Designing a nanobody against a bacterial acyltransferase

The target acyltransferase: MVEGILRHVRYRLWAMQQYPDPELLYARGGIGDVVRHLAECNSAERTKEILMRFGARIDPEALPIGPRLSLHEVQDDFRNLSVGRSAHVGREVFLDLSDEIVVEDSVTIGMRSILLTHLNLGEGYPDKPLARIFRASTAPIVLRRGCSLGAGVIVLKGVSIGEDSVIGAGVVVSRSVPPRTVVNSTQARPDVRIADRWFERASGRK

The starting nanobody, numbered sequentially along its chain: EVQLVESGGGLVQAGGSLRLSCVASGITISPYGTAWYRQPPGNERDWVATINIVLIQYADSVKGRFTVSRDNAKNTLYLQMNSLEPEDTATYYCWDLDAKIWGQGTLVTVSS

Computed backbone of the complex, before any changes:
């Protein structure tokens, strides 16, 4: 009897650590504690549920969202995020919610992509002259229906990506993209070849 | 059995009002996230309003005209619709975050 009770208590404690009540997280540390939890959350279903509980407009028929999302510049809630039906947000995506991020229906965001809705070059900090030239600002990002972002894409503030466009992995999108447009990554060029003499000396092979 | 049942739809003249109800059975309506959607004839389902932990949100097209409320004692979510327009004609559905289910829908027709 006592051993069964102790095992039950240990299981309940473990479960509470893995799946904390989001309302308790919010009561303890506000939206910041919820954001921290989402960065460590390994369940896309739980991620989607928590986002919806705290203000994100996510269609119930959205595909998996996350997990392990990084959310930045969240003030009080997730109202700046919307995700349409059949849209997918990949694992470890970074969402800067300084302004709206609109993910329309059927959009795919590849893993580890970064969506930035603000620019701040150090406004308010000493000795940051570029901040006086390039003032802090926000602008929304809109991913139109059916567009697809590869892994590791970076989207800058104010960009709209048109319907059914494809952004290749690793691309930085600094300007809006028309519909049905493919933006490919540039293949890296080799800078230096290992000299045959050095390779032969190191390896004993030609 | 877990169900959501919408009611209160019908035919109404432009400028009129209706109150829709969503009654839950088999579960308690979620205090954490419940929403109204609508599907106009021949069109996709559109978001209307959400109640969640931190705020109540409305689609721009209904803001100021529609109000969401709930009655915990009756396990019911309401949508008060005022100043109705022909563009509000749709089948209205409620959705519950905890149960992850839709209701059957209630038809609202707004005539000119």
């Amino acid at each position: 009897m006592v051993e069964g009770i102790l095992r039950h208590v240990r299981y309940r404690l473990w479960a509470m650590q893995q799946y904390p009540d989001p309302e308790l997280l919010y009561a303890r540390g506000g939206i910041g504690d919820v954001v921290r939890h989402l960065a460590e959350c390994n369940s896309a279903e739980r991620t989607k549920e928590i986002l919806m509980r705290f203000g994100a407009r996510i269609d119930p028929e959205a595909l998996p969202i996350g997990p392990r999302l990084s959310l930045h510049e969240v003030q009080d809630d997730f109202r700046n995020l919307s995700v349409g039906r059949s849209a997918h947000v990949g694992r470890e995506v970074f969402l800067d919610l300084s302004d709206e991020i609109v993910v329309e229906d059927s959009v795919t965001i590849g893993m580890r992509s970064i969506l930035l809705t603000h620019l701040n070059l150090g406004e308010g900090y000493p000795d940051k002259p570029l901040a006086r030239i390039f003032r802090a600002s926000t602008a929304p990002i809109v991913l139109r229906r059916g567009c697809s972002l590869g892994a590791g894409v970076i989207v800058l503030k104010g960009v709209s990506i048109g319907e059914d466009s494809v952004i290749g992995a690793g691309v930085v999108v600094s300007r809006s993209v028309p519909p049905r447009t493919v933006v490919n990554s540039t293949q890296a060029r080799p800078d230096v070849r290992i000299a045959d003499r050095w390779f032969e000396r190191a390896s004993g092979r030609k | 059995e877990v169900q959501l049942v919408e009611s209160g739809g019908g035919l109404v003249q432009a400028g009129g009002s209706l109150r829709l109800s969503c009654v839950a059975s088999g579960i308690t309506i979620s205090p954490y996230g419940t929403a109204w959607y609508r599907q106009p004839p021949g069109n996709e389902r559109d978001w209307v309003a959400t109640i969640n932990i931190v705020l109540i949100q409305y689609a721009d097209s209904v803001k100021g005209r529609f109000t969401v409320s709930r009655d915990n004692a009756k396990n019911t979510l309401y949508l008060q619709m005022n100043s109705l327009e022909p563009e509000d004609t749709a089948t209205y559905y409620c959705w519950d975050l905890d149960a992850k289910i839709w209701g059957q829908g209630t038809l609202v027709t707004v005539s000119s």

All structures and binding effects here are computed rather than measured, and they may be mistaken.

Problem: Does serine in place of Ile53, in the binder's CDR2, give better affinity than the starting sequence has?

Solution: No, predicted affinity is far poorer. Ile53 rests against the target's Glu23, Arg53 and Phe54, and its backbone hydrogen-bonds to that of Arg53. With serine, no reliable complex emerges. In this sequence, the lost hydrophobic surface may be hard to replace.

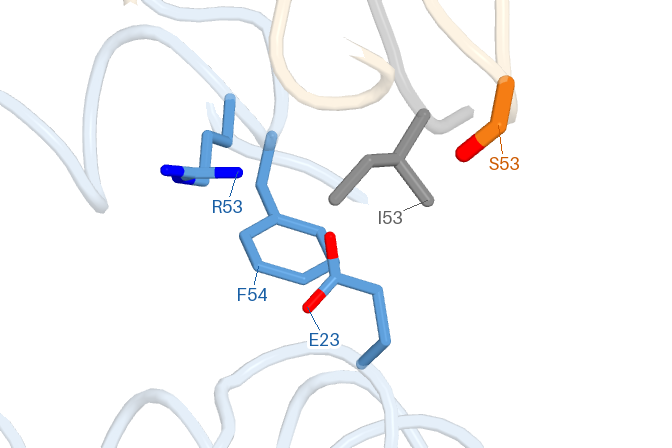
Serine in place of Ile53, overlaid on the earlier pose near target Glu23, Arg53 and Phe54, with the old side chain gray, the new one orange and the target blue. The close-ups each come from a single predicted structure, whose polar contacts are dashed; the text counts only contacts that most of the models share.

Problem: Does leucine in place of the binder's Ile53 tend to improve or spoil binding?

Solution: It is predicted to do neither. Leucine keeps the backbone hydrogen bond and the contacts with target Glu23 and Phe54, though it no longer packs against Arg53, and binder Lys100 stops packing against target Glu45. Similar size and greasiness probably make it an adequate substitute. The parent sequence, meaning the best so far, stays unchanged.

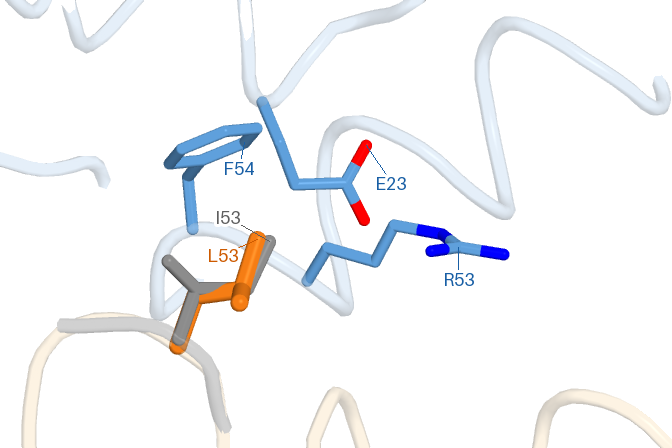
Leucine in place of Ile53, beside target Glu23, Arg53 and Phe54.

Problem: Should phenylalanine in place of Leu55, also in CDR2, be a priority when choosing binders to make?

Solution: No, predicted binding falls sharply. Leu55 touches target Asp77, whereas phenylalanine lies along the target loop from Arg57 to Pro60. Binder Tyr32 loses target Arg53, binder Val54 loses target Tyr26, and binder Gln57 loses its hydrogen bond to the backbone of target Gly55. The ring seems to find a new resting place at the expense of the surrounding fit.

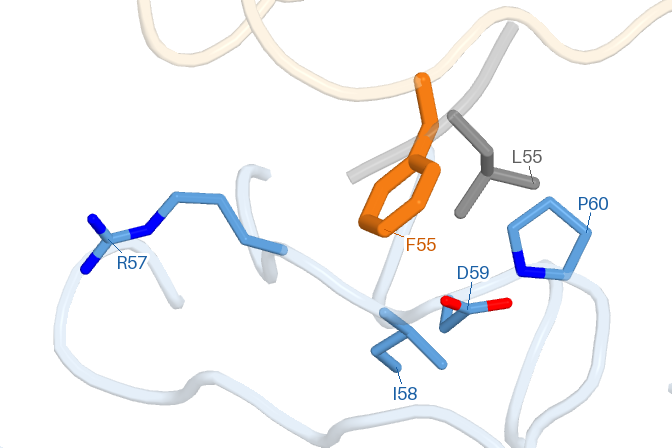
Phenylalanine in place of Leu55, with the old binder overlaid on the new pose, beside target Arg57, Ile58, Asp59 and Pro60.

Problem: Does glutamate in place of the binder's Ile53 weaken its hold on the target?

Solution: Yes, the predicted hold is much reduced, and no dependable pose is found. Although target Arg53 is nearby, an acid here would also face Glu23 and the ring of Phe54. Charge repulsion and the cost of shedding water are plausible reasons.

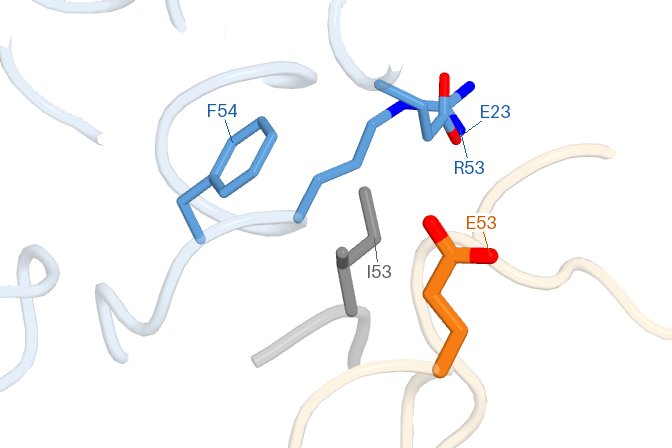
Glutamate in place of Ile53, overlaid on the earlier pose near target Glu23, Arg53 and Phe54.

Problem: Is a design with phenylalanine in place of Asp98, in CDR3, likely to gain or lose affinity?

Solution: It is expected to lose affinity. Asp98 forms a salt bridge with target Arg53, and the ring can only lean against that arginine. Binder Arg45 gains salt bridges to target Asp59 and Glu61 but also nears the like-charged Arg85. Losing the charge pair at position 98 may outweigh these gains.

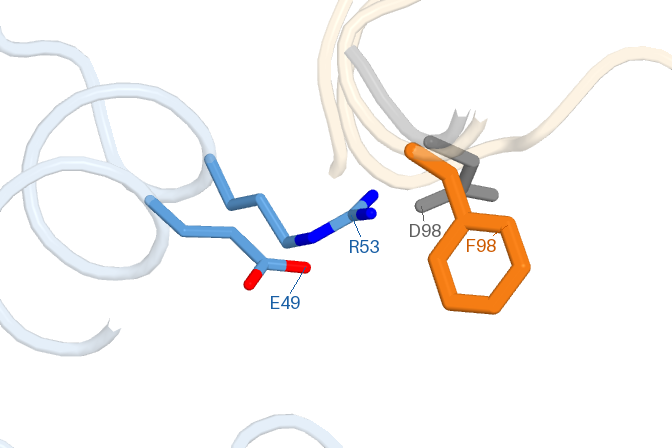
Phenylalanine in place of Asp98, beside target Glu49 and Arg53.

Problem: Is a design with tyrosine in place of Gly33, in CDR1, predicted to bind more strongly?

Solution: Yes, it appears to bind more strongly in the model. Glycine makes no lasting contact, while tyrosine settles against target Met52, whose flexible, sulfur-bearing side chain suits aromatic rings. Binder Arg45 also pairs with target Glu61. Covering the methionine probably repays the packing lost by binder Tyr32, Val54 and Gln57. Tyr33 joins the parent sequence.

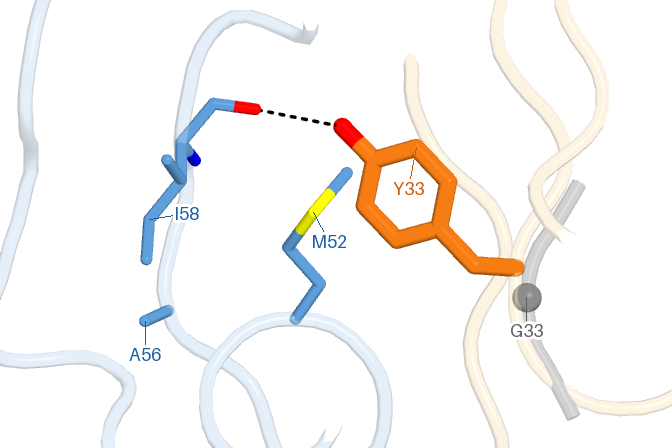
Tyrosine in place of Gly33, beside target Met52, Ala56 and Ile58.

Problem: Does phenylalanine in place of Leu97, in CDR3, give better affinity than the parent sequence has?

Solution: No, predicted affinity is poorer. Both side chains touch target Glu49 and Met52. Binder Tyr32 even regains target Glu23, and binder Asn52 adds a hydrogen bond to the backbone of target Met52. The contacts do not explain the decline, though a rigid ring may fit less comfortably.

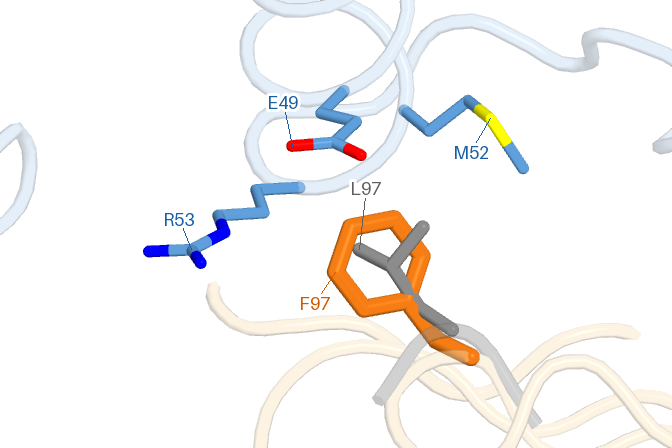
Phenylalanine in place of Leu97, beside target Glu49, Met52 and Arg53.

Problem: Would aspartate in place of the binder's Leu97 improve binding or spoil it?

Solution: Neither, according to the prediction. Aspartate keeps the contact with target Met52 but not Glu49, and binder Trp95 loses Met52. In return, binder Asp98 bridges to target Arg53 and binder Tyr32 touches target Glu23. These changes may cancel, suggesting that position 97 need not be hydrophobic. The parent sequence keeps leucine.

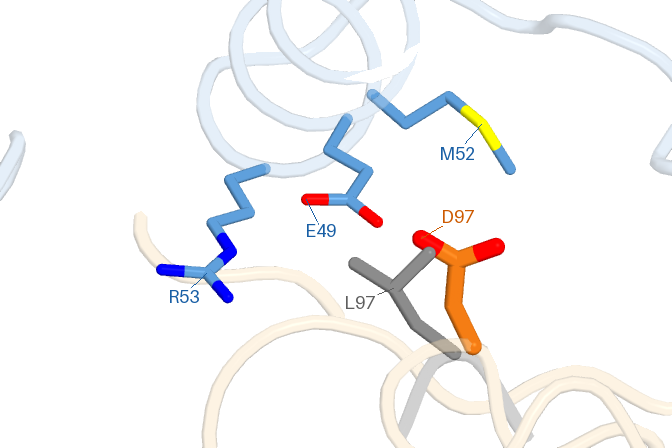
Aspartate in place of Leu97, beside target Glu49, Met52 and Arg53.

Problem: Should we prioritize a design with isoleucine in place of Pro31, in CDR1, and threonine in place of Asn52, in CDR2?

Solution: There is no particular reason to, as predicted binding is about unchanged. Position 31 has no persistent target contact either way, and threonine lies against target Arg53 as asparagine does. Binder Tyr32, Val54 and Leu55 regain target Glu23, Tyr26 and Asp77, respectively, but binder Ile53 loses its backbone hydrogen bond. The trade looks even, and neither swap is kept.

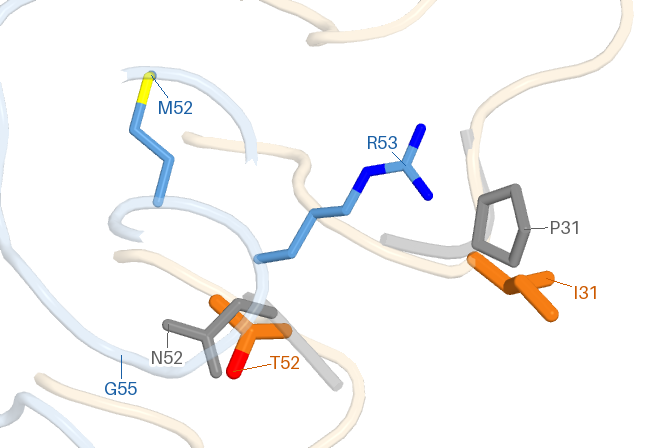
Threonine in place of Asn52 and isoleucine in place of Pro31, with target Met52, Arg53 and Gly55.

Problem: Does leucine in place of Ile29, in CDR1, loosen the binder's hold?

Solution: No, the predicted hold becomes firmer. Neither residue steadily touches the target, but nearby binder Tyr32 recovers its contact with target Glu23. Leucine may help by adjusting how the loop sits. That contact also returns in designs that do not improve, so it cannot be the whole explanation. Leu29 is carried forward with Tyr33.

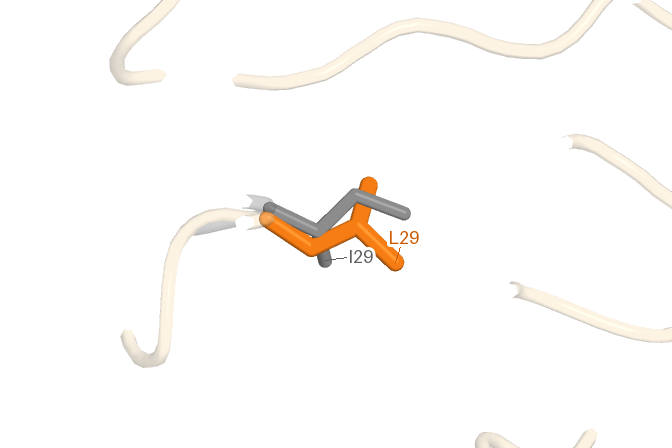
Leucine in place of Ile29, with no target residue near enough to show.

Problem: With arginine in place of both Tyr33 and Leu97, is the binder likely to gain or lose affinity?

Solution: It is expected to lose a great deal. Tyr33 and Leu97 both cover target Met52, with Leu97 also touching Glu49, and without them no credible pose emerges. Positive charges beside the methionine and near target Arg53 may be unwelcome, but this design cannot separate the effects of the two swaps.

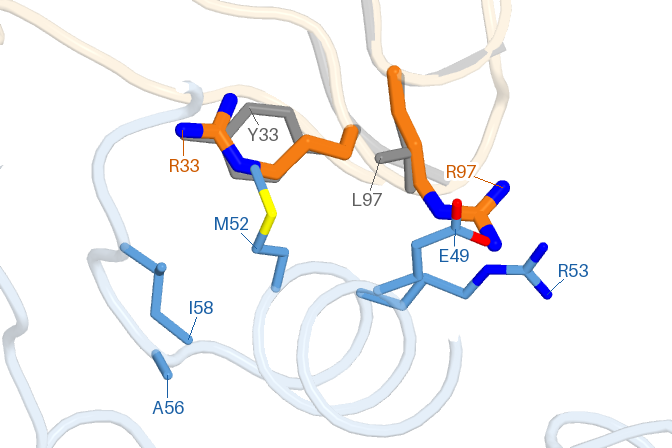
Arginine in place of Tyr33 and Leu97, overlaid on the earlier pose near target Glu49, Met52, Arg53, Ala56 and Ile58.

Problem: Is a design with aspartate in place of the binder's Asn52 predicted to bind more strongly?

Solution: No, it appears to bind far more weakly, with no trustworthy complex modelled. Asn52 lies against target Arg53, so an acid might seem attractive. However, the target backbone is close here, and a partly buried carboxylate could clash electrostatically with its carbonyl oxygens in a way that neutral side chains avoid.

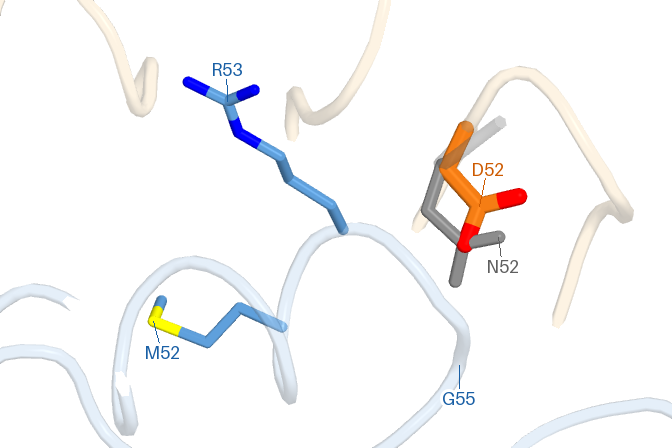
Aspartate in place of Asn52, overlaid on the earlier pose near target Met52, Arg53 and Gly55.

Problem: Does serine in place of both Asn52 and Ile53 give the binder better affinity than the parent sequence has?

Solution: Yes, predicted affinity is better. Where Asn52 packed against target Arg53, Ser52 only grazes Met52, Arg53 and Gly55. Binder Ser53 retains isoleucine's backbone hydrogen bond and its contact with target Phe54, while adding hydrogen bonds to target Glu23 and the backbone of Arg53. Binder Val54 and Leu55 regain target Tyr26 and Asp77.

Serine at 53 fared badly in the starting sequence, so context matters. A smaller neighbor may let its hydroxyl reach these partners, but Leu29 and Tyr33 are now present too, and neither serine can take sole credit. Both enter the parent sequence.

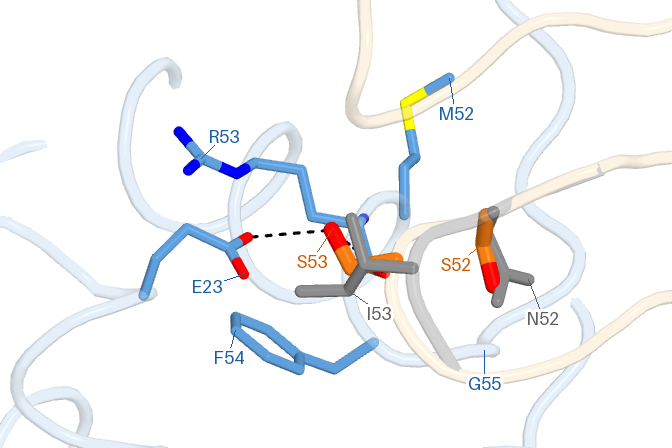
Serine in place of Asn52 and Ile53, beside target Glu23, Met52, Arg53, Phe54 and Gly55.

Problem: Does lysine in place of the binder's Leu97 tend to help or harm binding?

Solution: It is predicted to harm it greatly. Leucine now nestles against target Glu49, Met52 and Arg53, while lysine yields no convincing pose. Despite the nearby glutamate, a long, positive side chain probably sits poorly beside the methionine and arginine. This agrees with the earlier design carrying arginine here.

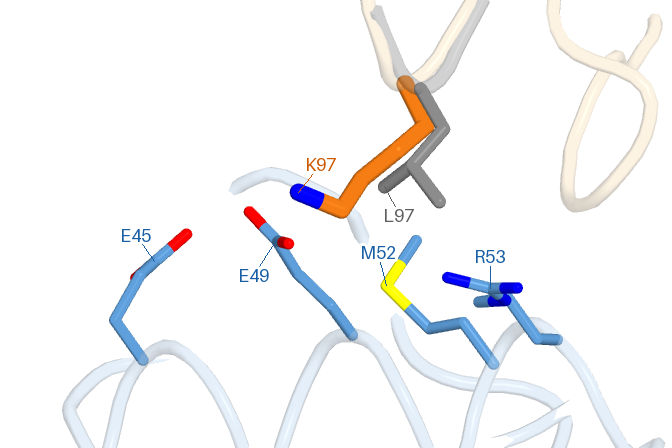
Lysine in place of Leu97, overlaid on the earlier pose near target Glu45, Glu49, Met52 and Arg53.

Problem: Does a design with leucine in place of Trp95 and tyrosine in place of Leu97, both in CDR3, deserve priority?

Solution: No, predicted binding falls. Trp95 spans target Met52 and Pro60, but leucine reaches only Pro60. Tyr97 touches both, giving up target Glu49 and Arg53. A hydrogen bond to the backbone of target Arg53 passes from binder Ser53 to Ser52, and binder Asp98 bridges to that arginine. Either the loss of the broad tryptophan or the added bulk at 97 could be responsible.

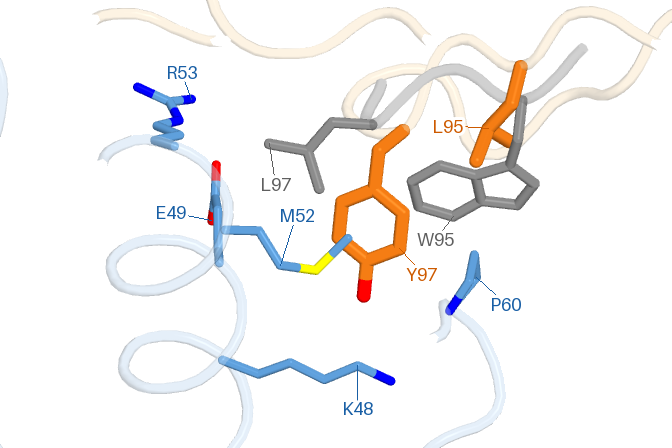
Leucine in place of Trp95 and tyrosine in place of Leu97, beside target Lys48, Glu49, Met52, Arg53 and Pro60.

The best design overall carries Leu29, Tyr33, Ser52 and Ser53, and is predicted to bind far better than the starting nanobody.

Its sequence: EVQLVESGGGLVQAGGSLRLSCVASGITLSPYYTAWYRQPPGNERDWVATISSVLIQYADSVKGRFTVSRDNAKNTLYLQMNSLEPEDTATYYCWDLDAKIWGQGTLVTVSS

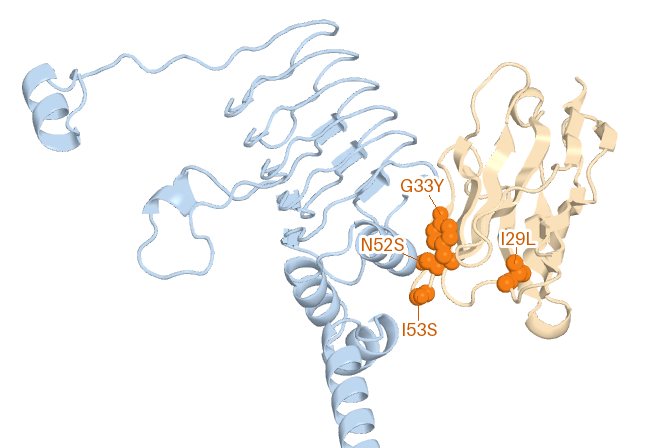
The final complex, with the target pale blue, the binder pale orange and the side chains that differ from the start as orange spheres.

The predictions favor a binder that covers the target's Met52 and Pro60 with nonpolar surface. Binder Tyr33, Trp95 and Leu97 surround the methionine, while Trp95 and the framework's Tyr37 and Trp102 meet the proline. Around target Glu23, Arg53 and Phe54, they favor binder Tyr32, with leucine behind it at 29, and small hydroxyl side chains together at 52 and 53 that preserve the backbone hydrogen bond. Aliphatic Val54 and Leu55 on the binder extend the interface toward target Tyr26, Asp77 and Arg79. At the edges, binder Lys100 pairs with target Glu49 and binder Glu44 with target Arg85, though neither position was varied.

The predictions argue against acids at binder positions 52 and 53, phenylalanine at 55 or 98, and positive or aromatic side chains at 97, where leucine or aspartate serves. They also caution against serine at 53 without the accompanying swaps.